# A minibinder against a sand fly acyl-CoA-binding protein homolog

The starting design was a 65-residue minibinder that met its target, an acyl-CoA-binding protein homolog from Phlebotominae, mainly through two helices and their connecting loop. Every structure and binding outcome described here was computed, and none was measured.

Target sequence: MSLDEKFNEAAKTAREISDKVTKEEWMEVYALYKQATEGDNYRGRPSMGDIRGKALWQAWFNLIGMDQCEAKEKYITFVEQLCQVHRTNLN

Starting design: SREEKRAELKKEIRLLADYFQGFEVPVWMVFDFLKDDFGDYFTDDEIKEIIKEELEKNGVKYTNN

Predicted structure:
Amino acid sequence: MSLDEKFNEAAKTAREISDKVTKEEWMEVYALYKQATEGDNYRGRPSMGDIRGKALWQAWFNLIGMDQCEAKEKYITFVEQLCQVHRTNLN
Amino acid sequence: SREEKRAELKKEIRLLADYFQGFEVPVWMVFDFLKDDFGDYFTDDEIKEIIKEELEKNGVKYTNN
Repeated sequence: MSLDEKFNEAAKTAREISDKVTKEEWMEVYALYKQATEGDNYRGRPSMGDIRGKALWQAWFNLIGMDQCEAKEKYITFVEQLCQVHRTNLN
Repeated sequence: SREEKRAELKKEIRLLADYFQGFEVPVWMVFDFLKDDFGDYFTDDEIKEIIKEELEKNGVKYTNN
């Protein structure tokens, strides 16, 4: 499978296990996904009152400089790790 | 007032929706961002229904869980 096909399959898997992951794990899934699909976060820093937006902004901003192919590979690996942790507890 | 809190909840969801454009988000994650601030005013189900309505209005896809 191509990198893009593997990435898309990982995204489907992440949605299937989304009710099993912690907020911290989901934030990393979000950040890697945004880096993989949109690249570096060049949005302006949210205002101090937007605590929730700042968390999402910061998670994505922390990946600045990671190229999109690397982000896809890291996303795939991370989702596989989450599956190993959480799917072994389903049975 | 509860009406003011409902408007505030909708505004907070709209702000979050900007970050979720192009990302299919689970309802529970959006709910988790909001529960502590709005849980005294609305039930869990009320919050989740408002989330779905606002995400739909803003073109954000979501999984219902």

The binder's Y19, F20 and F23 lay against a largely aromatic patch formed by the target's W26, Y30, Y33, L56 and W57. From the second helix, the binder's W28, M29 and F33 covered neighbouring surface. Salt bridges joined the binder's E24 to target R15, its D32 to target K23, and its E12 and D37 to target R52. Each variant was built on, and compared with, the best design to that point, called the working design.

## 1. G22I+E24Q+L34Q

Predicted affinity with G22I+E24Q+L34Q was severely compromised, and no reliable pose emerged. In the binder, G22 had grazed target Y33, E24 had paired with target R15, and L34 had rested against target R52. Lost loop flexibility, charge or nonpolar contact could each have contributed.

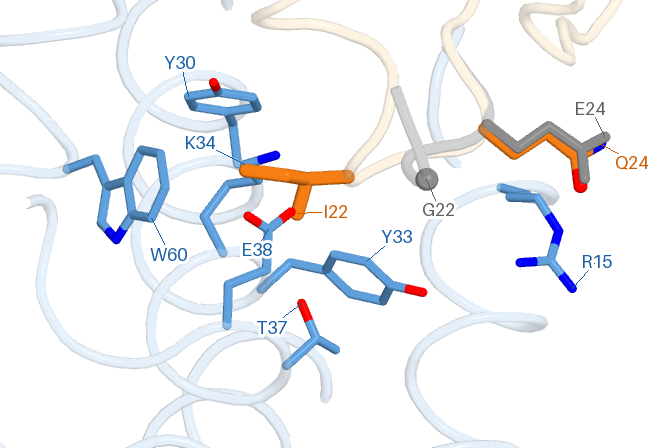
G22I and E24Q, laid onto the earlier design's pose near target R15 and Y33, with old side chains gray, new ones orange and target residues blue. Here and below, any dashes link polar atoms that lie close in one sampled model; the text follows the consensus of the predictions, so the two can differ.

## 2. F23M

The F23M variant's modelled grip was about as tight as before. The binder's loop phenylalanine had touched target W26, Y30 and Y33, whereas methionine reached only Y30 and Y33. Elsewhere, binder Y19 gained a hydrogen bond to target D50 while some packing was lost, so the changes may have balanced. The substitution was not kept.

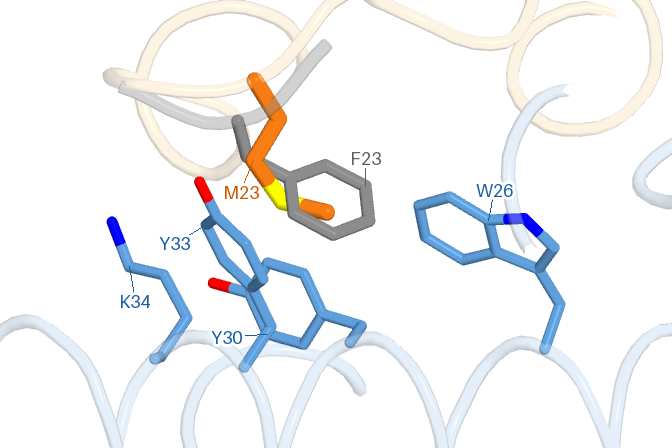
F23M beside target W26, Y30 and Y33.

## 3. L15Y+V25M+P26A

With L15Y+V25M+P26A, predicted engagement faded sharply, leaving no dependable pose. Binder L15 had lacked a steady contact, but the loop residues V25 and P26 had both leaned on target W26. Replacing them may have disturbed the loop's shape, although no substitution was tested separately.

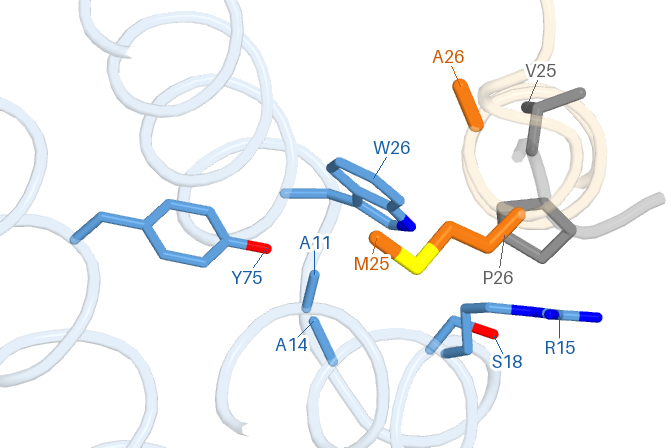
V25M and P26A near target S18 and W26.

## 4. L15R

Predicted binding with L15R improved. Where leucine in the binder's first helix had found no steady partner, arginine lay against target D50 and formed a salt bridge with it. Binder W28 also gained contact with target W26. A polar partner for the target's carboxylate plausibly explained the gain, and this variant became the working design.

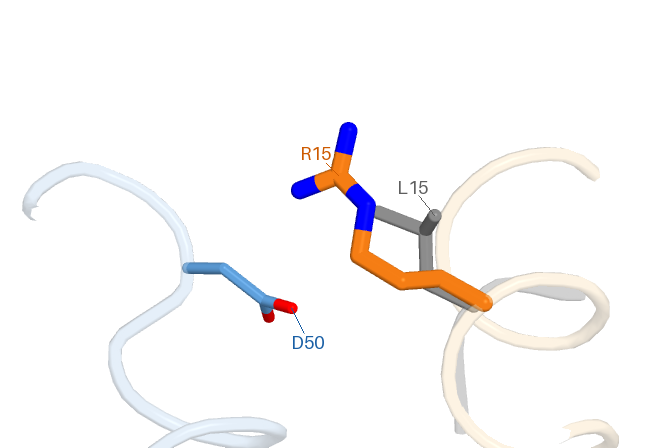
L15R beside target D50.

## 5. Q21K+F33Y+F38L

The next variant, Q21K+F33Y+F38L, was predicted to hurt binding badly and could not be placed reliably. Binder F33 had nestled among target K23, M27, R52 and L56, where an added hydroxyl might fit poorly. However, binder Q21 had shared a backbone hydrogen bond with target K34, and binder F38 had brushed target R52, so the cause remained open.

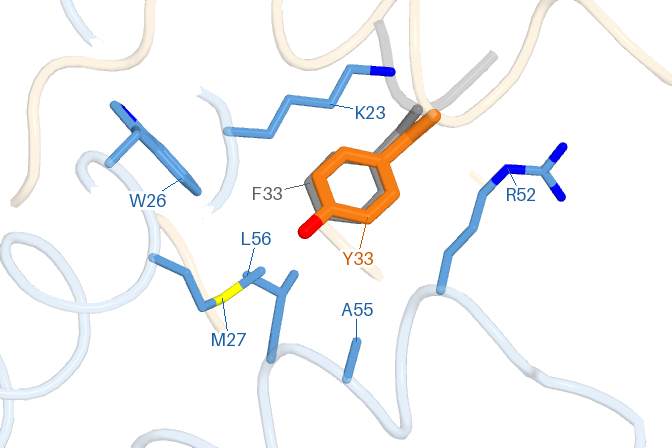
F33Y among target K23, M27, R52 and L56.

## 6. P26L+F33M+F38V

Computed affinity for P26L+F33M+F38V fell steeply, again without a trustworthy pose. The binder gave up the proline next to target S18 and W26, along with two phenylalanines in its second helix. Positions 26, 33 and 38 had each now featured in two heavy losses, but always in combination.

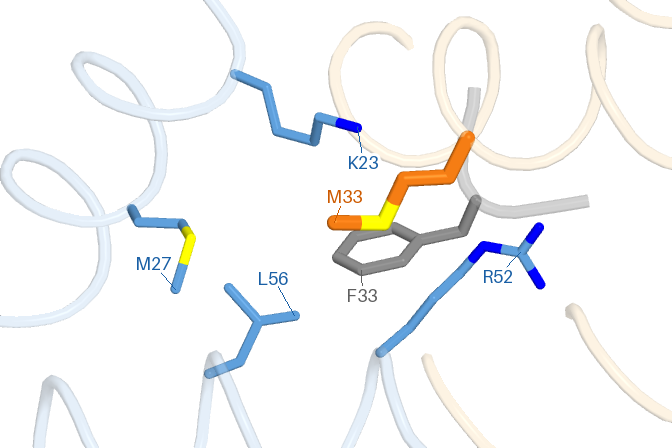
F33M among target K23, M27, R52 and L56.

## 7. F23V

The F23V variant's predicted hold was essentially unchanged. Valine preserved the contacts with target W26, Y30 and Y33 and added target K34, suggesting that this position did not require a ring. Elsewhere, binder R15 lost its salt bridge to target D50. The working design kept F23.

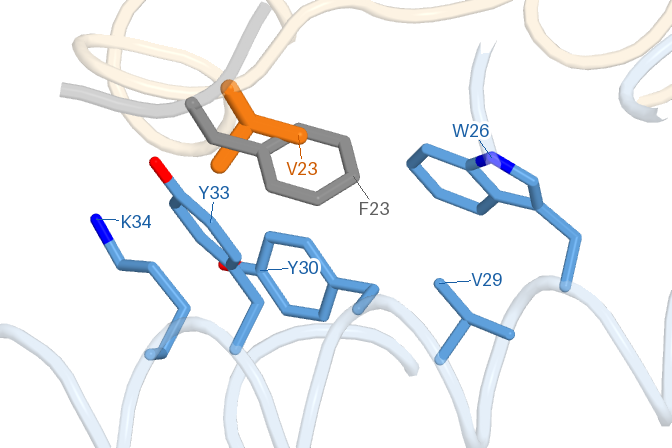
F23V beside target W26, Y30, Y33 and K34.

## 8. D37K

Engagement was predicted to weaken greatly with D37K, and no convincing pose was found. The aspartate in the binder's second helix had formed a salt bridge with target R52. Lysine reversed the charge, probably turning attraction into repulsion, and here a single substitution was enough to undo the modelled complex.

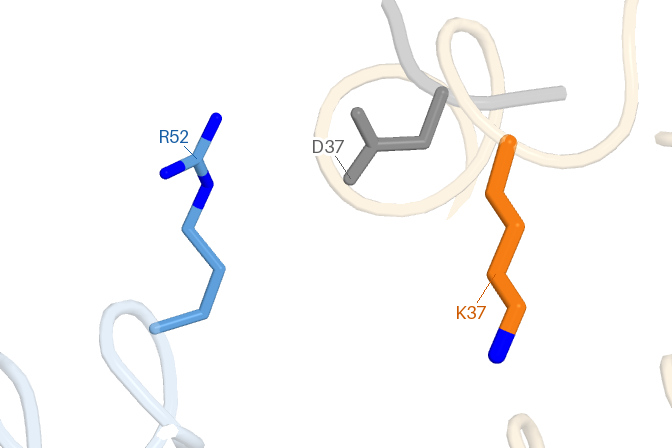
D37K near target R52.

## 9. R15G+Y19F+D32N

Modelled binding with R15G+Y19F+D32N worsened drastically, and the binder's placement became uncertain. The variant removed the charges that had paired binder R15 with target D50 and binder D32 with target K23. It also took the hydroxyl from binder Y19 and put glycine, a poor helix former, into the first helix. These effects could not be separated.

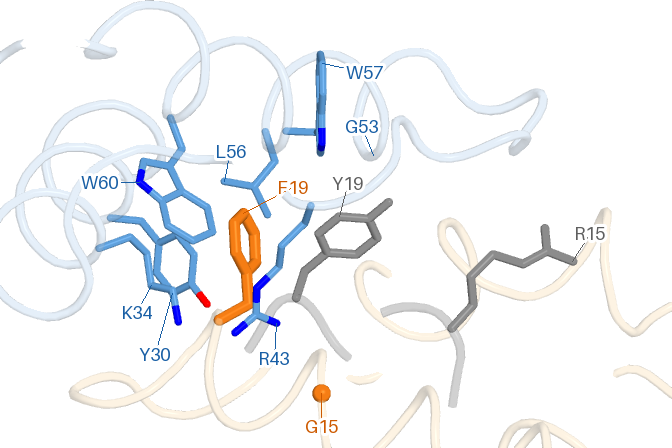
Y19F and R15G, with target Y30, G53, L56 and W57.

## 10. R15N

R15N made little difference to predicted binding. Asparagine replaced the salt bridge to target D50 with a hydrogen bond, and binder Y19 gained contact with target R43. A neutral polar partner for the aspartate therefore seemed to serve about as well as a charged one. The working design retained arginine.

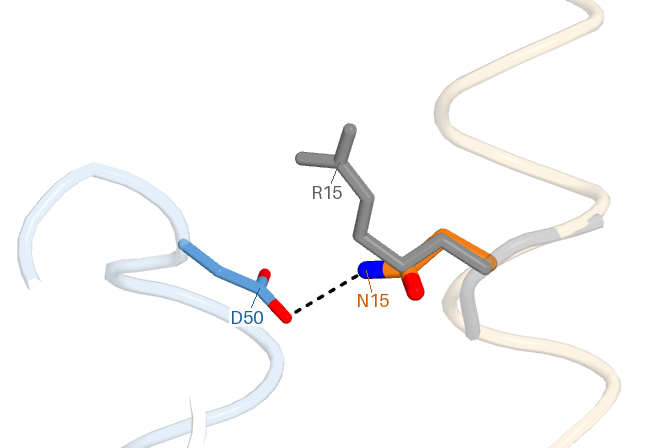
R15N beside target D50.

## 11. F23M

Predicted affinity for F23M, now combined with the binder's R15, was compromised. Methionine still touched target W26, Y30 and Y33, so its own contacts did not explain the decline. Binder E24 lost its salt bridge to target R15, and binder P26 left target S18, hinting at a shifted loop. A substitution that had been neutral earlier was thus rejected on this background.

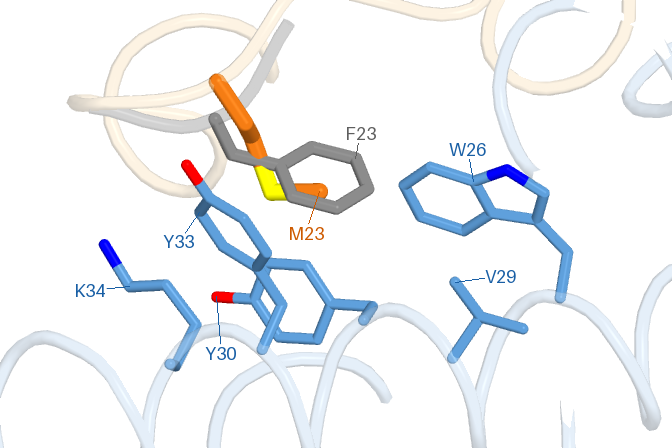
F23M near target W26, V29, Y30 and Y33.

## 12. R15V+Y19Q+D37I

The R15V+Y19Q+D37I variant's computed grip was far looser, with no credible pose. Nonpolar side chains replaced the binder's partners for target D50 and R52, and glutamine replaced the ring that had covered target G53, L56 and W57. The result agreed with a need for D37 without isolating it.

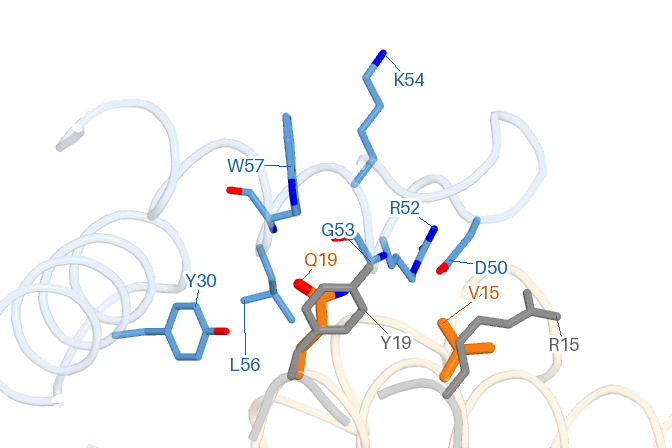
Y19Q and R15V, with target D50, G53, L56 and W57.

## 13. E12Y

Engagement was expected to fade with E12Y. The glutamate in the binder's first helix had sat near the like charge of target D50, and tyrosine removed that pairing and leaned on target R52. However, binder L34 lost contact with target R52, and binder W28 with target W26. The bulky ring may have disturbed the fit, or the acid may have been useful near R52, its partner in the starting design.

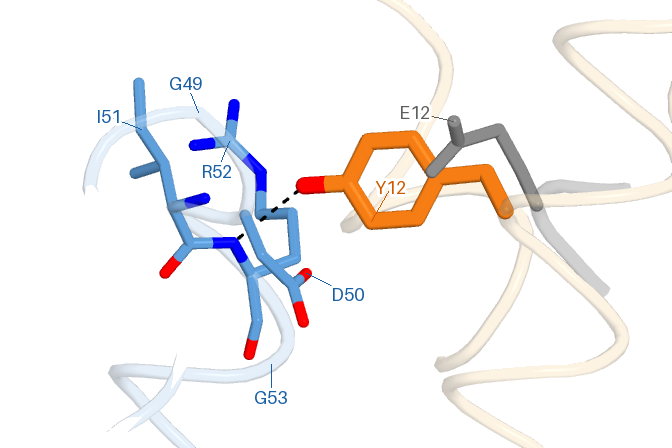
E12Y beside target D50 and R52.

## 14. E12R+D18E+Q21N

Predicted binding with E12R+D18E+Q21N deteriorated markedly, and the pose was unresolved. Arginine at binder position 12 might have suited target D50, but it also brought positive charge near target R52. Binder D18 and Q21 had made backbone hydrogen bonds with target R43 and K34, respectively, and their seemingly conservative replacements could not be ruled out as causes.

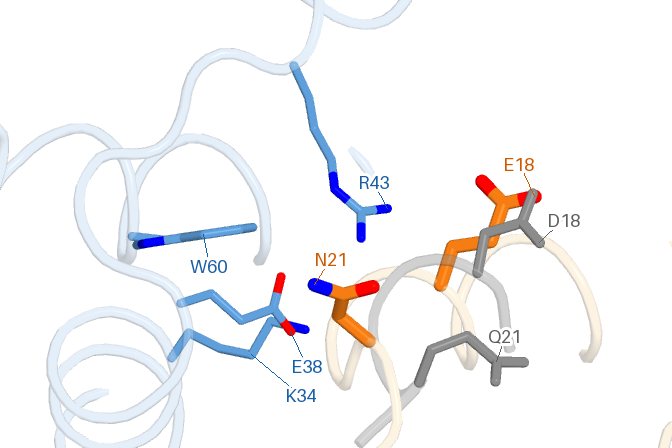
Q21N and D18E, laid onto the earlier design's pose near target K34 and R43.

## 15. D32Y

D32Y was predicted to hurt binding. Tyrosine lay along target K23 but could not reproduce the aspartate's salt bridge. The bridges from binder R15 to target D50 and from binder E24 to target R15 also disappeared. Packing alone appeared a poor exchange for charge pairing here.

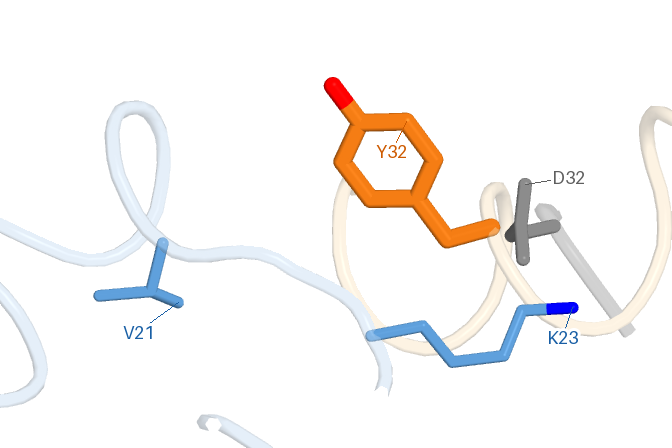
D32Y beside target V21 and K23.

## 16. M29I

Computed affinity for M29I improved. In the binder's second helix, methionine had touched target W26 and M27, whereas isoleucine touched target W26 and K23. A branched, less flexible side chain may have fitted better, though the contacts alone gave no clear explanation. This variant became the working design.

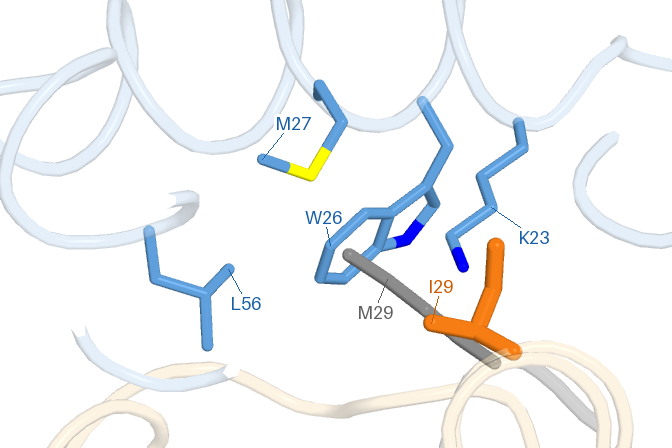
M29I among target K23, W26 and M27.

## 17. F23V+V25P+D40E

The F23V+V25P+D40E variant's predicted grip was much tighter. Binder V23 kept the contacts with target W26, Y30 and Y33, and binder P25 stayed against target W26. Position 40 had no steady partner before or after. Binder G22 gained a backbone hydrogen bond to target Y33, binder Y19 took over from Q21 in a backbone hydrogen bond to target K34, and binder W28 reached target T22.

Proline may have stiffened the loop in a favorable shape. F23V alone had been neutral on an earlier background, however, and no one substitution could be credited. All three were kept.

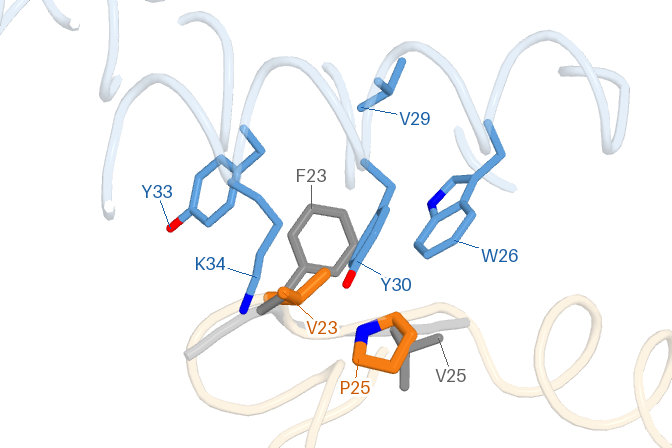
F23V and V25P beside target W26, Y30 and Y33.

## The final design

The best design overall carried L15R+F23V+V25P+M29I+D40E. It was predicted to bind far better than the starting design, with a confidently modelled interface.

Final design: SREEKRAELKKEIRRLADYFQGVEPPVWIVFDFLKDDFGEYFTDDEIKEIIKEELEKNGVKYTNN

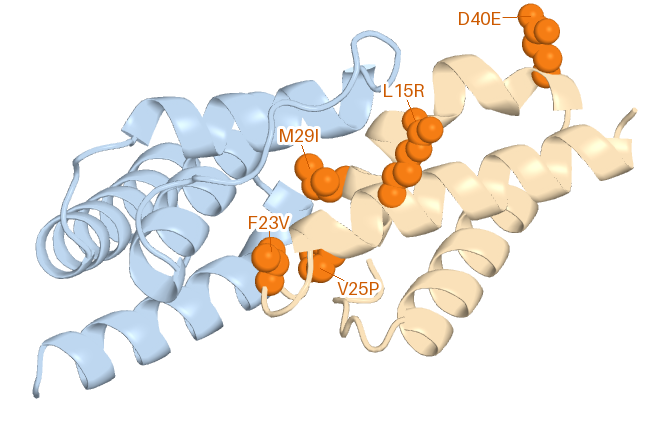
The final complex, with the target pale blue, the binder pale orange and side chains that differ from the start as orange spheres.

## What this target wants from a binder

The predictions favored a nonpolar centre over the target's W26, Y30, Y33 and L56. The binder supplied it with aromatic Y19, F20 and F33, a compact V23, prolines at 25 and 26, and isoleucine at 29, while its W28 lay alongside target V21, T22 and K23. Of these positions, only 23 and 29 were varied alone, so the case for the others rested on contacts and combined substitutions.

Around that centre, the predictions favored complementary polar groups. Acids at binder positions 12 and 37 faced target R52, those at 32 and 24 faced target K23 and R15, respectively, and arginine or asparagine at binder position 15 met target D50. The changes to avoid were charge reversal at binder position 37, tyrosine in place of the acids at 12 or 32, and, less consistently, methionine at 23.